Side-chain choices in a minibinder against an actinomycete LuxR-type protein

The surface covered by this binder lay near the N-terminus of an HTH luxR-type domain-containing protein from Actinomycetes. It comprised a helix, the loop leading into it, and a neighbouring strand that ran into a glycine-rich loop.

The target sequence was: MPYVVERTFHPADSRLHQAWPAHVAHLRSLSGRGILVGGGLAGTGNGDILVIAVSDEVSLHRILRGDPLVRQGLIARTRIRSWNVEYGHSALTGREPEEPGAAPDALLTPHESRIARMVLSGMTNQQIAERLNVSCRAVEQHLTRMYRKLSISRRAQLAAALGATVPRFGIPQQERLTA

The starting minibinder, 74 residues long, was: SPLRPVDFSDKELRSFFRGYVAAGGSRPASLVLFKSLLASKGGLDSQLSEEEIEANFDRVVRLFRRDPEYWARP

This is the structural model for those sequences.
Amino acid sequence: MPYVVERTFHPADSRLHQAWPAHVAHLRSLSGRGILVGGGLAGTGNGDILVIAVSDEVSLHRILRGDPLVRQGLIARTRIRSWNVEYGHSALTGREPEEPGAAPDALLTPHESRIARMVLSGMTNQQIAERLNVSCRAVEQHLTRMYRKLSISRRAQLAAALGATVPRFGIPQQERLTA
Amino acid sequence: SPLRPVDFSDKELRSFFRGYVAAGGSRPASLVLFKSLLASKGGLDSQLSEEEIEANFDRVVRLFRRDPEYWARP
């Protein structure tokens, strides 16, 4: 489940252009690790918007504190919102690979990870479909793609393929507010 | 020709160009960094109009594009 982070720079701080290369390197590292799923300047140009895929706010703040702009006191304001992404392919994920050569050990998308947790908790495809407000056929298609990514053919193999557990410390459902 | 041309040292320009390259030449990001450079130069960011800032920005970027290897040197 990603967080949307809006930040404002201190206006025209004289240190900003000097810090920028290290800031971009930090963001590129996060992107390469699947943590930053999207980001860029706000339309006003006086801040940015980041979409960060971490499990909780403690991890989020740790990630944000690693940014050279934060460490140098160049961020004037930060607003954080959790985002329950349920619709569309977000261009922010950037995980639409060229079709061949999808790495078998590629991280599951946040949506696929949600489905995997439901499967491992013992939910049937029908229960998953009801929870997600989609057809059972859509759930089956998601599972087939997931099993192909993990090089498995059966539901029972899912736990082993994910290294014994999908994260047991996922965000509690009641803390994820629906609109 | 730029309105109120600003004189920059090579050191100032190399510092800005490192950020410019890191931003991939993105105009929105590069203008933010350019305003930061102007702020470091006696607060010129607040003394120039937006038109003057952009004119000086465009002139500086053209300087980089004419000889990127010269400006990439330490």
């Amino acid at each position: 489940m990603p967080y949307v982070v809006e930040r404002t720079f201190h206006p025209a701080d004289s240190r900003l252009h000097q810090a920028w290369p290290a800031h971009v390197a930090h963001l590129r590292s996060l992107s390469g690790r699947g943590i930053l799923v999207g980001g860029g300047l706000a339309g006003t140009g006086n801040g940015d918007i980041l979409v960060i895929a971490v499990s909780d706010e403690v991890s989020l703040h740790r990630i944000l504190r690693g940014d050279p702009l934060v460490r140098q006191g160049l961020i004037a304001r930060t607003r954080i919102r959790s985002w329950n992404v349920e619709y569309g392919h977000s261009a922010l994920t950037g995980r639409e690979p060229e079709e061949p050569g999808a790495a078998p050990d590629a991280l599951l998308t946040p949506h696929e990870s949600r489905i995997a947790r439901m499967v491992l908790s013992g939910m049937t495809n029908q229960q998953i479909a009801e929870r997600l407000n989609v057809s059972c056929r859509a759930v089956e298609q998601h599972l087939t793609r997931m099993y192909r990514k993990l090089s498995i053919s059966r539901r029972a193999q899912l736990a082993a393929a994910l290294g014994a557990t999908v994260p047991r410390f996922g965000i509690p459902q009641q803390e994820r507010l629906t609109a | 020709s730029p309105l109120r041309p600003v004189d920059f040292s090579d050191k100032e320009l190399r510092s800005f160009f490192r950020g410019y390259v890191a931003a991939g030449g993105s105009r929105p990001a590069s203008l933010v960094l350019f305003k930061s450079l102007l702020a470091s130069k006696g607060g010129l960011d607040s003394q120039l109009s937006e038109e003057e800032i952009e004119a000086n920005f465009d002139r500086v970027v053209r300087l980089f594009r004419r000889d990127p290897e010269y400006w990439a040197r330490p």

All structures and binding outcomes here were computed, with no affinity measurements behind them. Each trial mutated the best design so far, which I call the parent sequence.

In the starting model, the binder's helix 2 made most of the contacts. Its S36 hydrogen-bonded to the backbone of target D13, S14, L16 and H17 and to the H17 side chain, while its L33 lay against target L16, H17 and W20. From helix 1, binder A22 met target P21 and V24.

Trial 1 was F16->M, and of the two sequences, the parent was the better predicted binder. In binder helix 1, phenylalanine and methionine both only grazed target H17, so the contacts did not explain the difference.

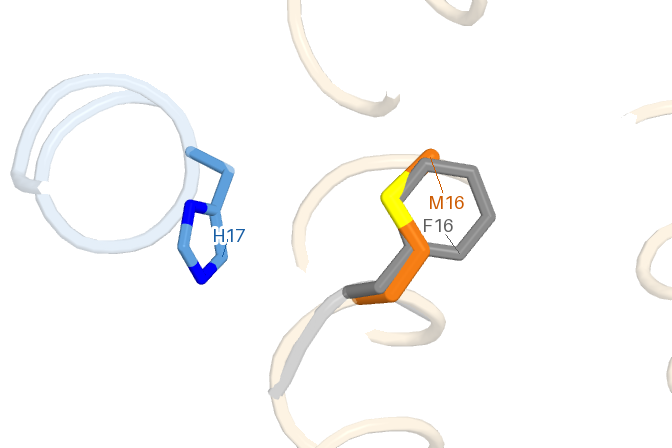
Binder F16->M beside target H17, with the old side chain in gray, the new one in orange and target residues in blue. The close-ups each come from a single predicted structure, whose polar contacts are dashed; a bond that most other predictions lack is treated as absent in the text.

With S15->H in place in trial 2, the target was predicted to be engaged far worse than by the parent sequence. The serine, in helix 1, had sat at the fringe of target H17 and Q18, and the variant could not be placed reliably. A ring may have been awkward in that space.

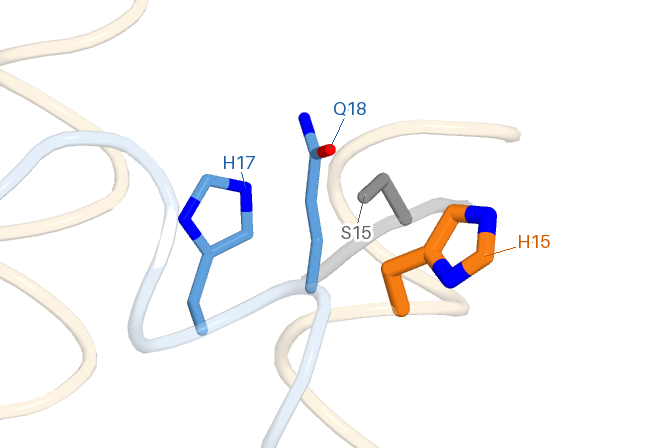
Binder S15->H near target H17 and Q18.

In trial 3, P28->Q with L37->A enhanced predicted affinity. Both sites were in binder helix 2. Proline had hardly reached target L41, whereas glutamine rested against L41 and G45 and hydrogen-bonded to the backbone of A42 and G43. Alanine kept the packing on target H17 but lost leucine's backbone hydrogen bond to it. The longer reach at 28 was the likelier source of the gain, though neither mutation was tested alone. Both were carried forward.

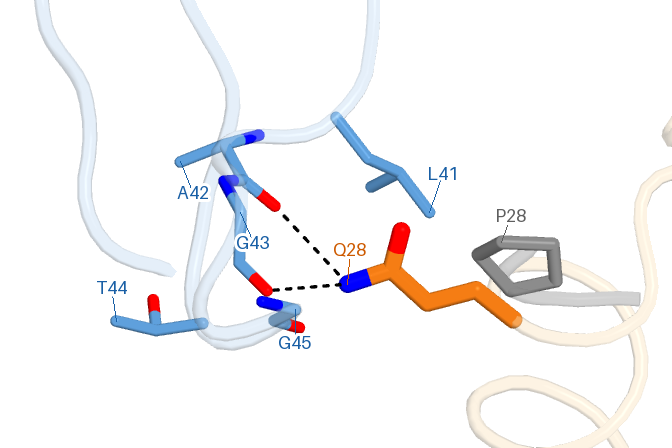
Binder P28->Q with target L41 through G45.

Relative to the new parent sequence, A39->Y in trial 4 seemed to strongly disfavor complex formation in the modelling. The helix 2 alanine had fitted against target loop residues A12 and S14, and no dependable binding mode emerged with tyrosine. A spot suited to a methyl group probably had no room for a phenol ring.

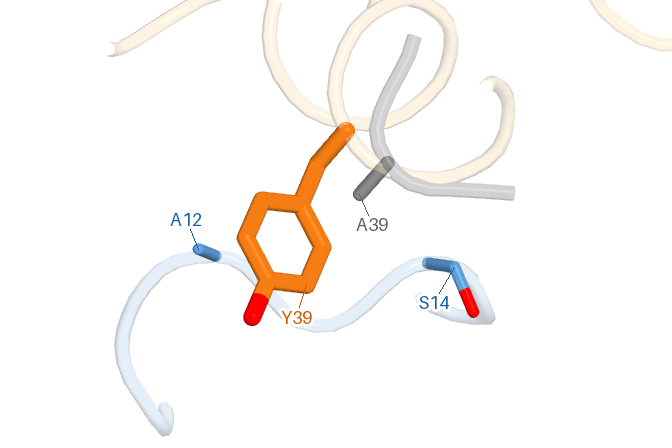
Binder A39->Y beside target A12 and S14.

Trial 5 made A37->N, and the predicted interface was far worse than the parent's. Alanine had lain against target H17, while the variant's position on the target was uncertain. Since the larger leucine had also fitted here, I would suspect asparagine's polarity or its poor helix propensity ahead of its size.

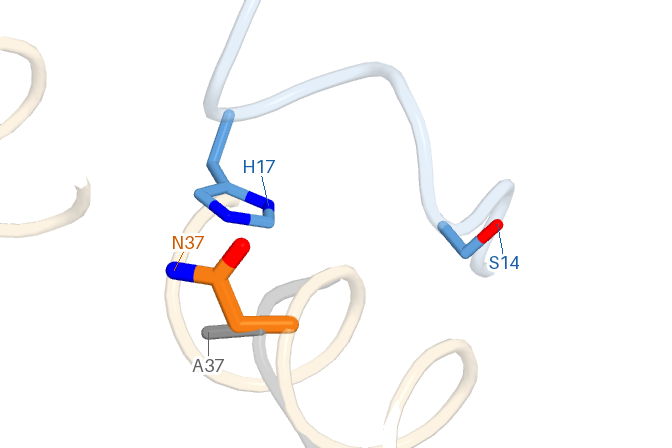
Binder A37->N with target S14 and H17, the variant overlaid on the earlier design's pose.

The A22->F and S40->T variant of trial 6 was predicted to bind far worse. In the parent sequence, A22 in helix 1 had nestled against target W20 and P21, and S40 in helix 2 had just brushed target S14 and H17. No convincing complex formed. Phenylalanine may have crowded the target helix, but the beta-branched threonine could have contributed too.

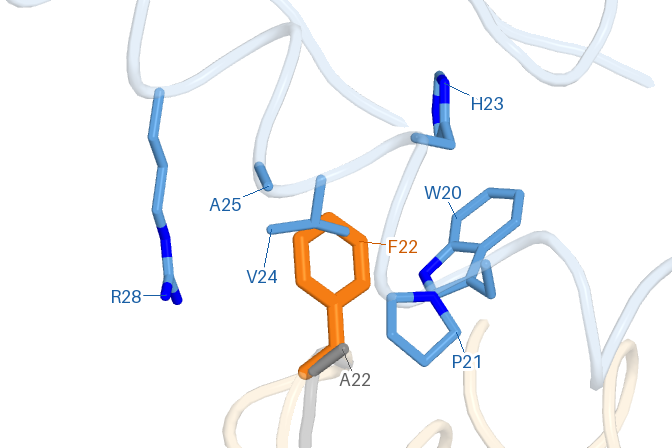
Binder A22->F with target residues including W20, P21 and V24, the variant overlaid on the earlier design's pose.

Trial 7 compared Q28->Y with the parent sequence, and the parent was the better predicted binder. Tyrosine kept glutamine's contacts, adding packing on target G43 and hydrogen bonds to the backbone of T44 and G45. Elsewhere, however, binder S36 lost its hydrogen bond to the target S14 backbone and its packing on L16. The ring may have shifted helix 2, enriching one patch at the expense of another.

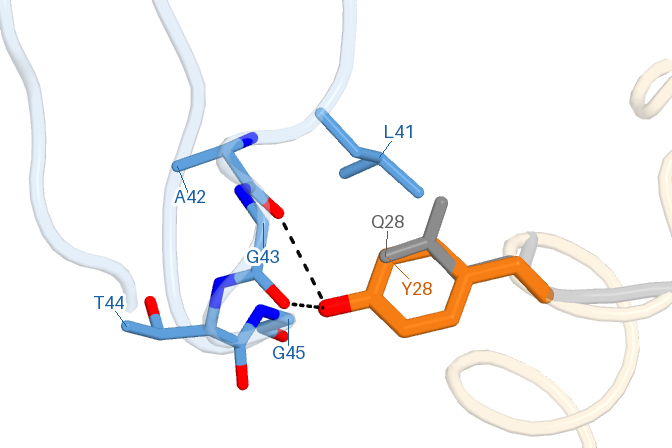
Binder Q28->Y with target L41 through G45, the old binder overlaid on the new pose.

With A22->T and A39->T in trial 8, modelled engagement of the target was far poorer. The alanines had sat against target W20 and P21, and A12 and S14, respectively, and the variant found no trustworthy placement. Threonine is bulkier and less comfortable in a helix, which could have mattered at either site. That reading also fitted the earlier aromatic replacements.

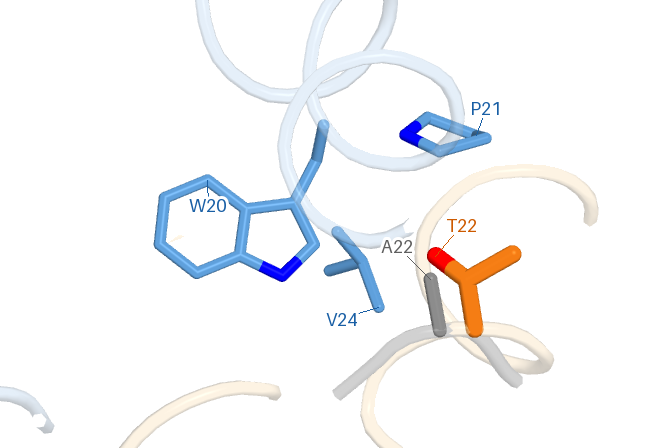
Binder A22->T near target W20, P21 and V24.

In trial 9, S36->W sharply reduced predicted affinity. The serine had been tucked in where the target loop entered its helix, a place where exposed backbone groups readily pair with a small hydroxyl. Tryptophan left the binding mode unresolved, presumably because it both removed that hydroxyl and overfilled the space.

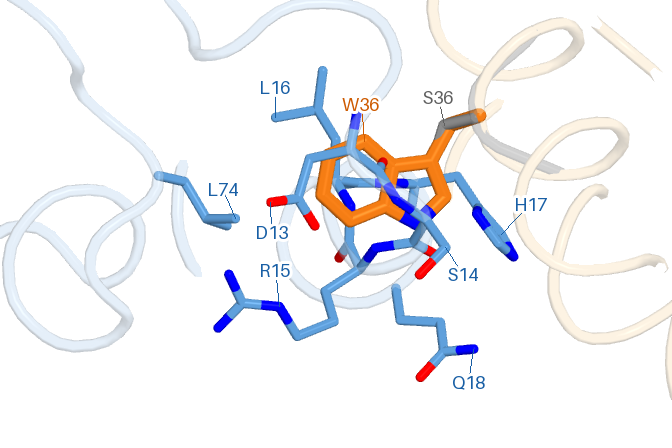
Binder S36->W with target D13 through Q18 and L74, the variant overlaid on the earlier design's pose.

Trial 10 combined R18->W, G19->H and V32->L, which appeared to strongly disfavor the computed complex. In binder helix 1, R18 had skimmed target P21, and G19 had made only faint contact with H17, W20 and P21. In helix 2, V32 had leaned on target G45. Added bulk at the interface was a plausible cause, but with three mutations and no reliable structure, none could be singled out.

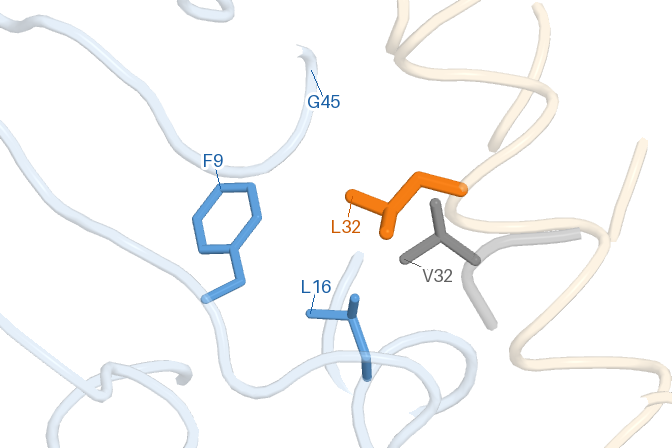
Binder V32->L with target F9, L16 and G45.

For S15->Y in trial 11, the predicted interface was far worse than that of the parent sequence. Serine's marginal contact with target H17 and Q18 gave way to an ill-defined complex. Histidine and tyrosine had now each fared badly here on their own, suggesting that even this lightly engaged position did not accommodate aromatic rings.

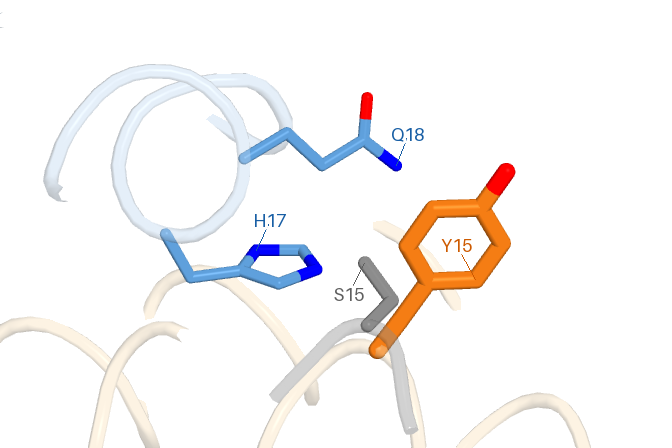
Binder S15->Y near target H17 and Q18.

The A29->T variant of trial 12 was predicted to bind better. Alanine, in helix 2, had scarcely touched target L41, whereas threonine packed against target W20. The slightly larger side chain probably filled a gap beside the indole ring. The same swap had fared very differently at 22 and 39 together, where the alanines were already in close contact. T29 joined the parent sequence.

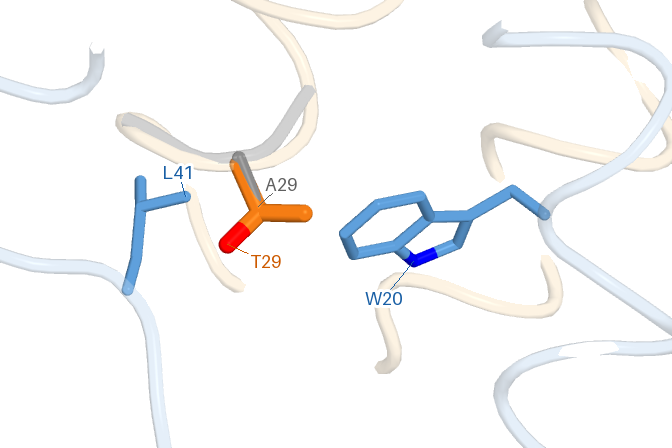
Binder A29->T with target W20 and L41.

Trial 13 brought F16->D, A37->S and D45->L, and the parent sequence was by far the better predicted binder. Binder F16 had grazed target H17, A37 had packed against it, and D45, in a binder loop, had just reached target A12. The variant could not be positioned with confidence. Losing two nonpolar side chains around H17 may have hurt, in line with the asparagine result at 37, but the three effects were not separable.

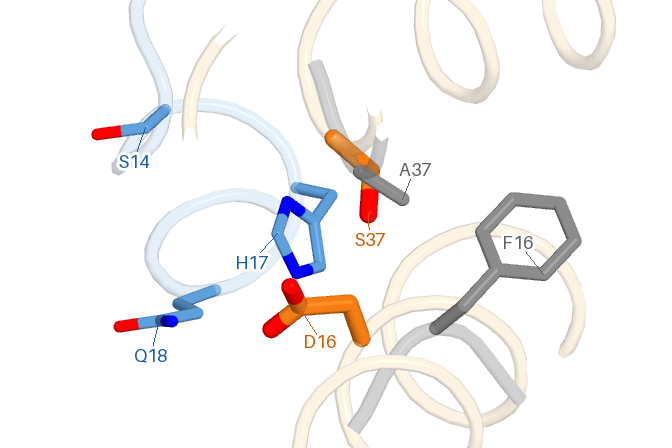
Binder A37->S and F16->D with target S14, H17 and Q18, the variant overlaid on the earlier design's pose.

With G19->A in trial 14, the target was predicted to be engaged better than by the parent sequence. Glycine had offered almost nothing to target H17, W20 and P21, while the new methyl group settled against H17. Alanine also favors a helix more than glycine does, so it may have steadied helix 1 as well as filling a small space. The mutation was kept.

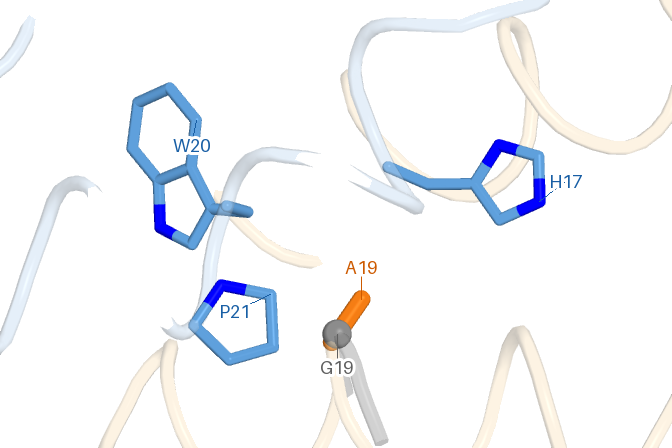
Binder G19->A beside target H17, W20 and P21.

In trial 15, S15->E, Q28->F and A37->L together enhanced predicted affinity. Glutamate, long and flexible unlike the rings tried at 15, turned a glancing contact into a hydrogen bond with target Q18. Phenylalanine gave up glutamine's hydrogen bond to the target G43 backbone but spread its packing from L41 to G43 and G45, whose lack of side chains can let a flat ring lie close. Leucine kept the packing on target H17 and restored the backbone hydrogen bond.

Other contacts shifted too. Binder T29 and V32 gained packing on target L41, and S36 on L16, while S36 lost its bond to the target D13 backbone and A39 lost contact with A12. All three mutations were kept, but none could take individual credit, particularly as tyrosine alone at 28 had lowered predicted binding.

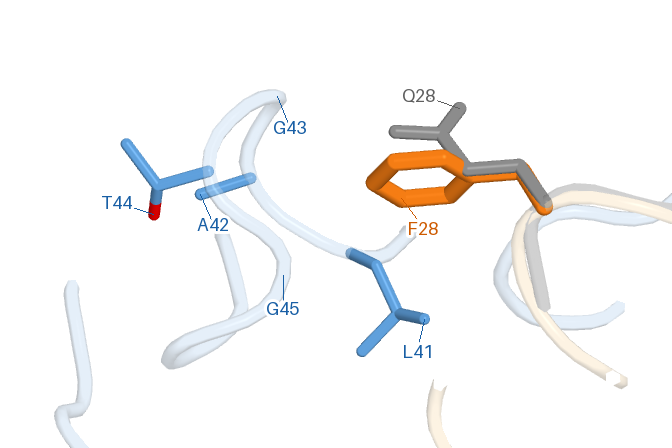
Binder Q28->F with target L41 through G45, the old binder overlaid on the new pose.

The best design overall was: SPLRPVDFSDKELREFFRAYVAAGGSRFTSLVLFKSLLASKGGLDSQLSEEEIEANFDRVVRLFRRDPEYWARP

It differed from the start by S15->E, G19->A, P28->F and A29->T, with position 37 back at leucine. Its interface was modelled with confidence, and its predicted binding was far better than that of the starting design.

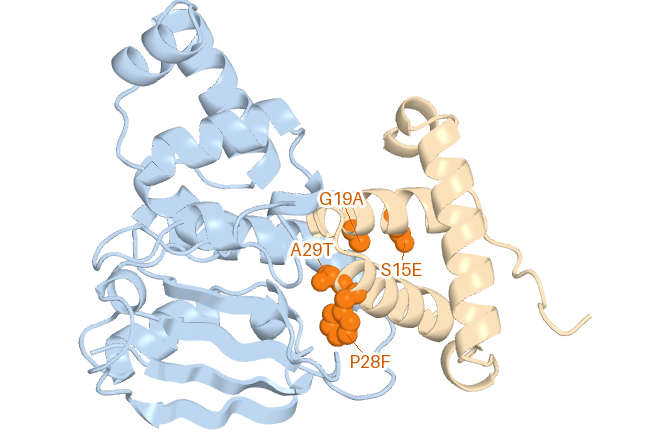
The whole final complex, with the target in pale blue, the binder in pale orange and side chains that differ from the start as orange spheres.

Overall, the predictions favored a binder centred on target L16, H17 and W20. That meant a small hydrogen-bonding serine at binder 36, supported by leucine at 33 (never varied) and a nonpolar leucine or alanine at 37. Modest additions helped where contact had been faint, with alanine at 19 against target H17 and threonine at 29 against W20. The best design also covered target L41 with F28 and V32 and reached target Q18 with E15, although F28 and E15 were supported only in combination.

The predictions disfavored aromatic rings at binder 15, 36 and 39, asparagine at 37, methionine at 16 and tyrosine at 28. Alanine remained the safest choice at 22 and 39, though 22 was only changed alongside other positions. Extra contacts at the edge were not favored in themselves, and were best judged together with what happened around binder S36.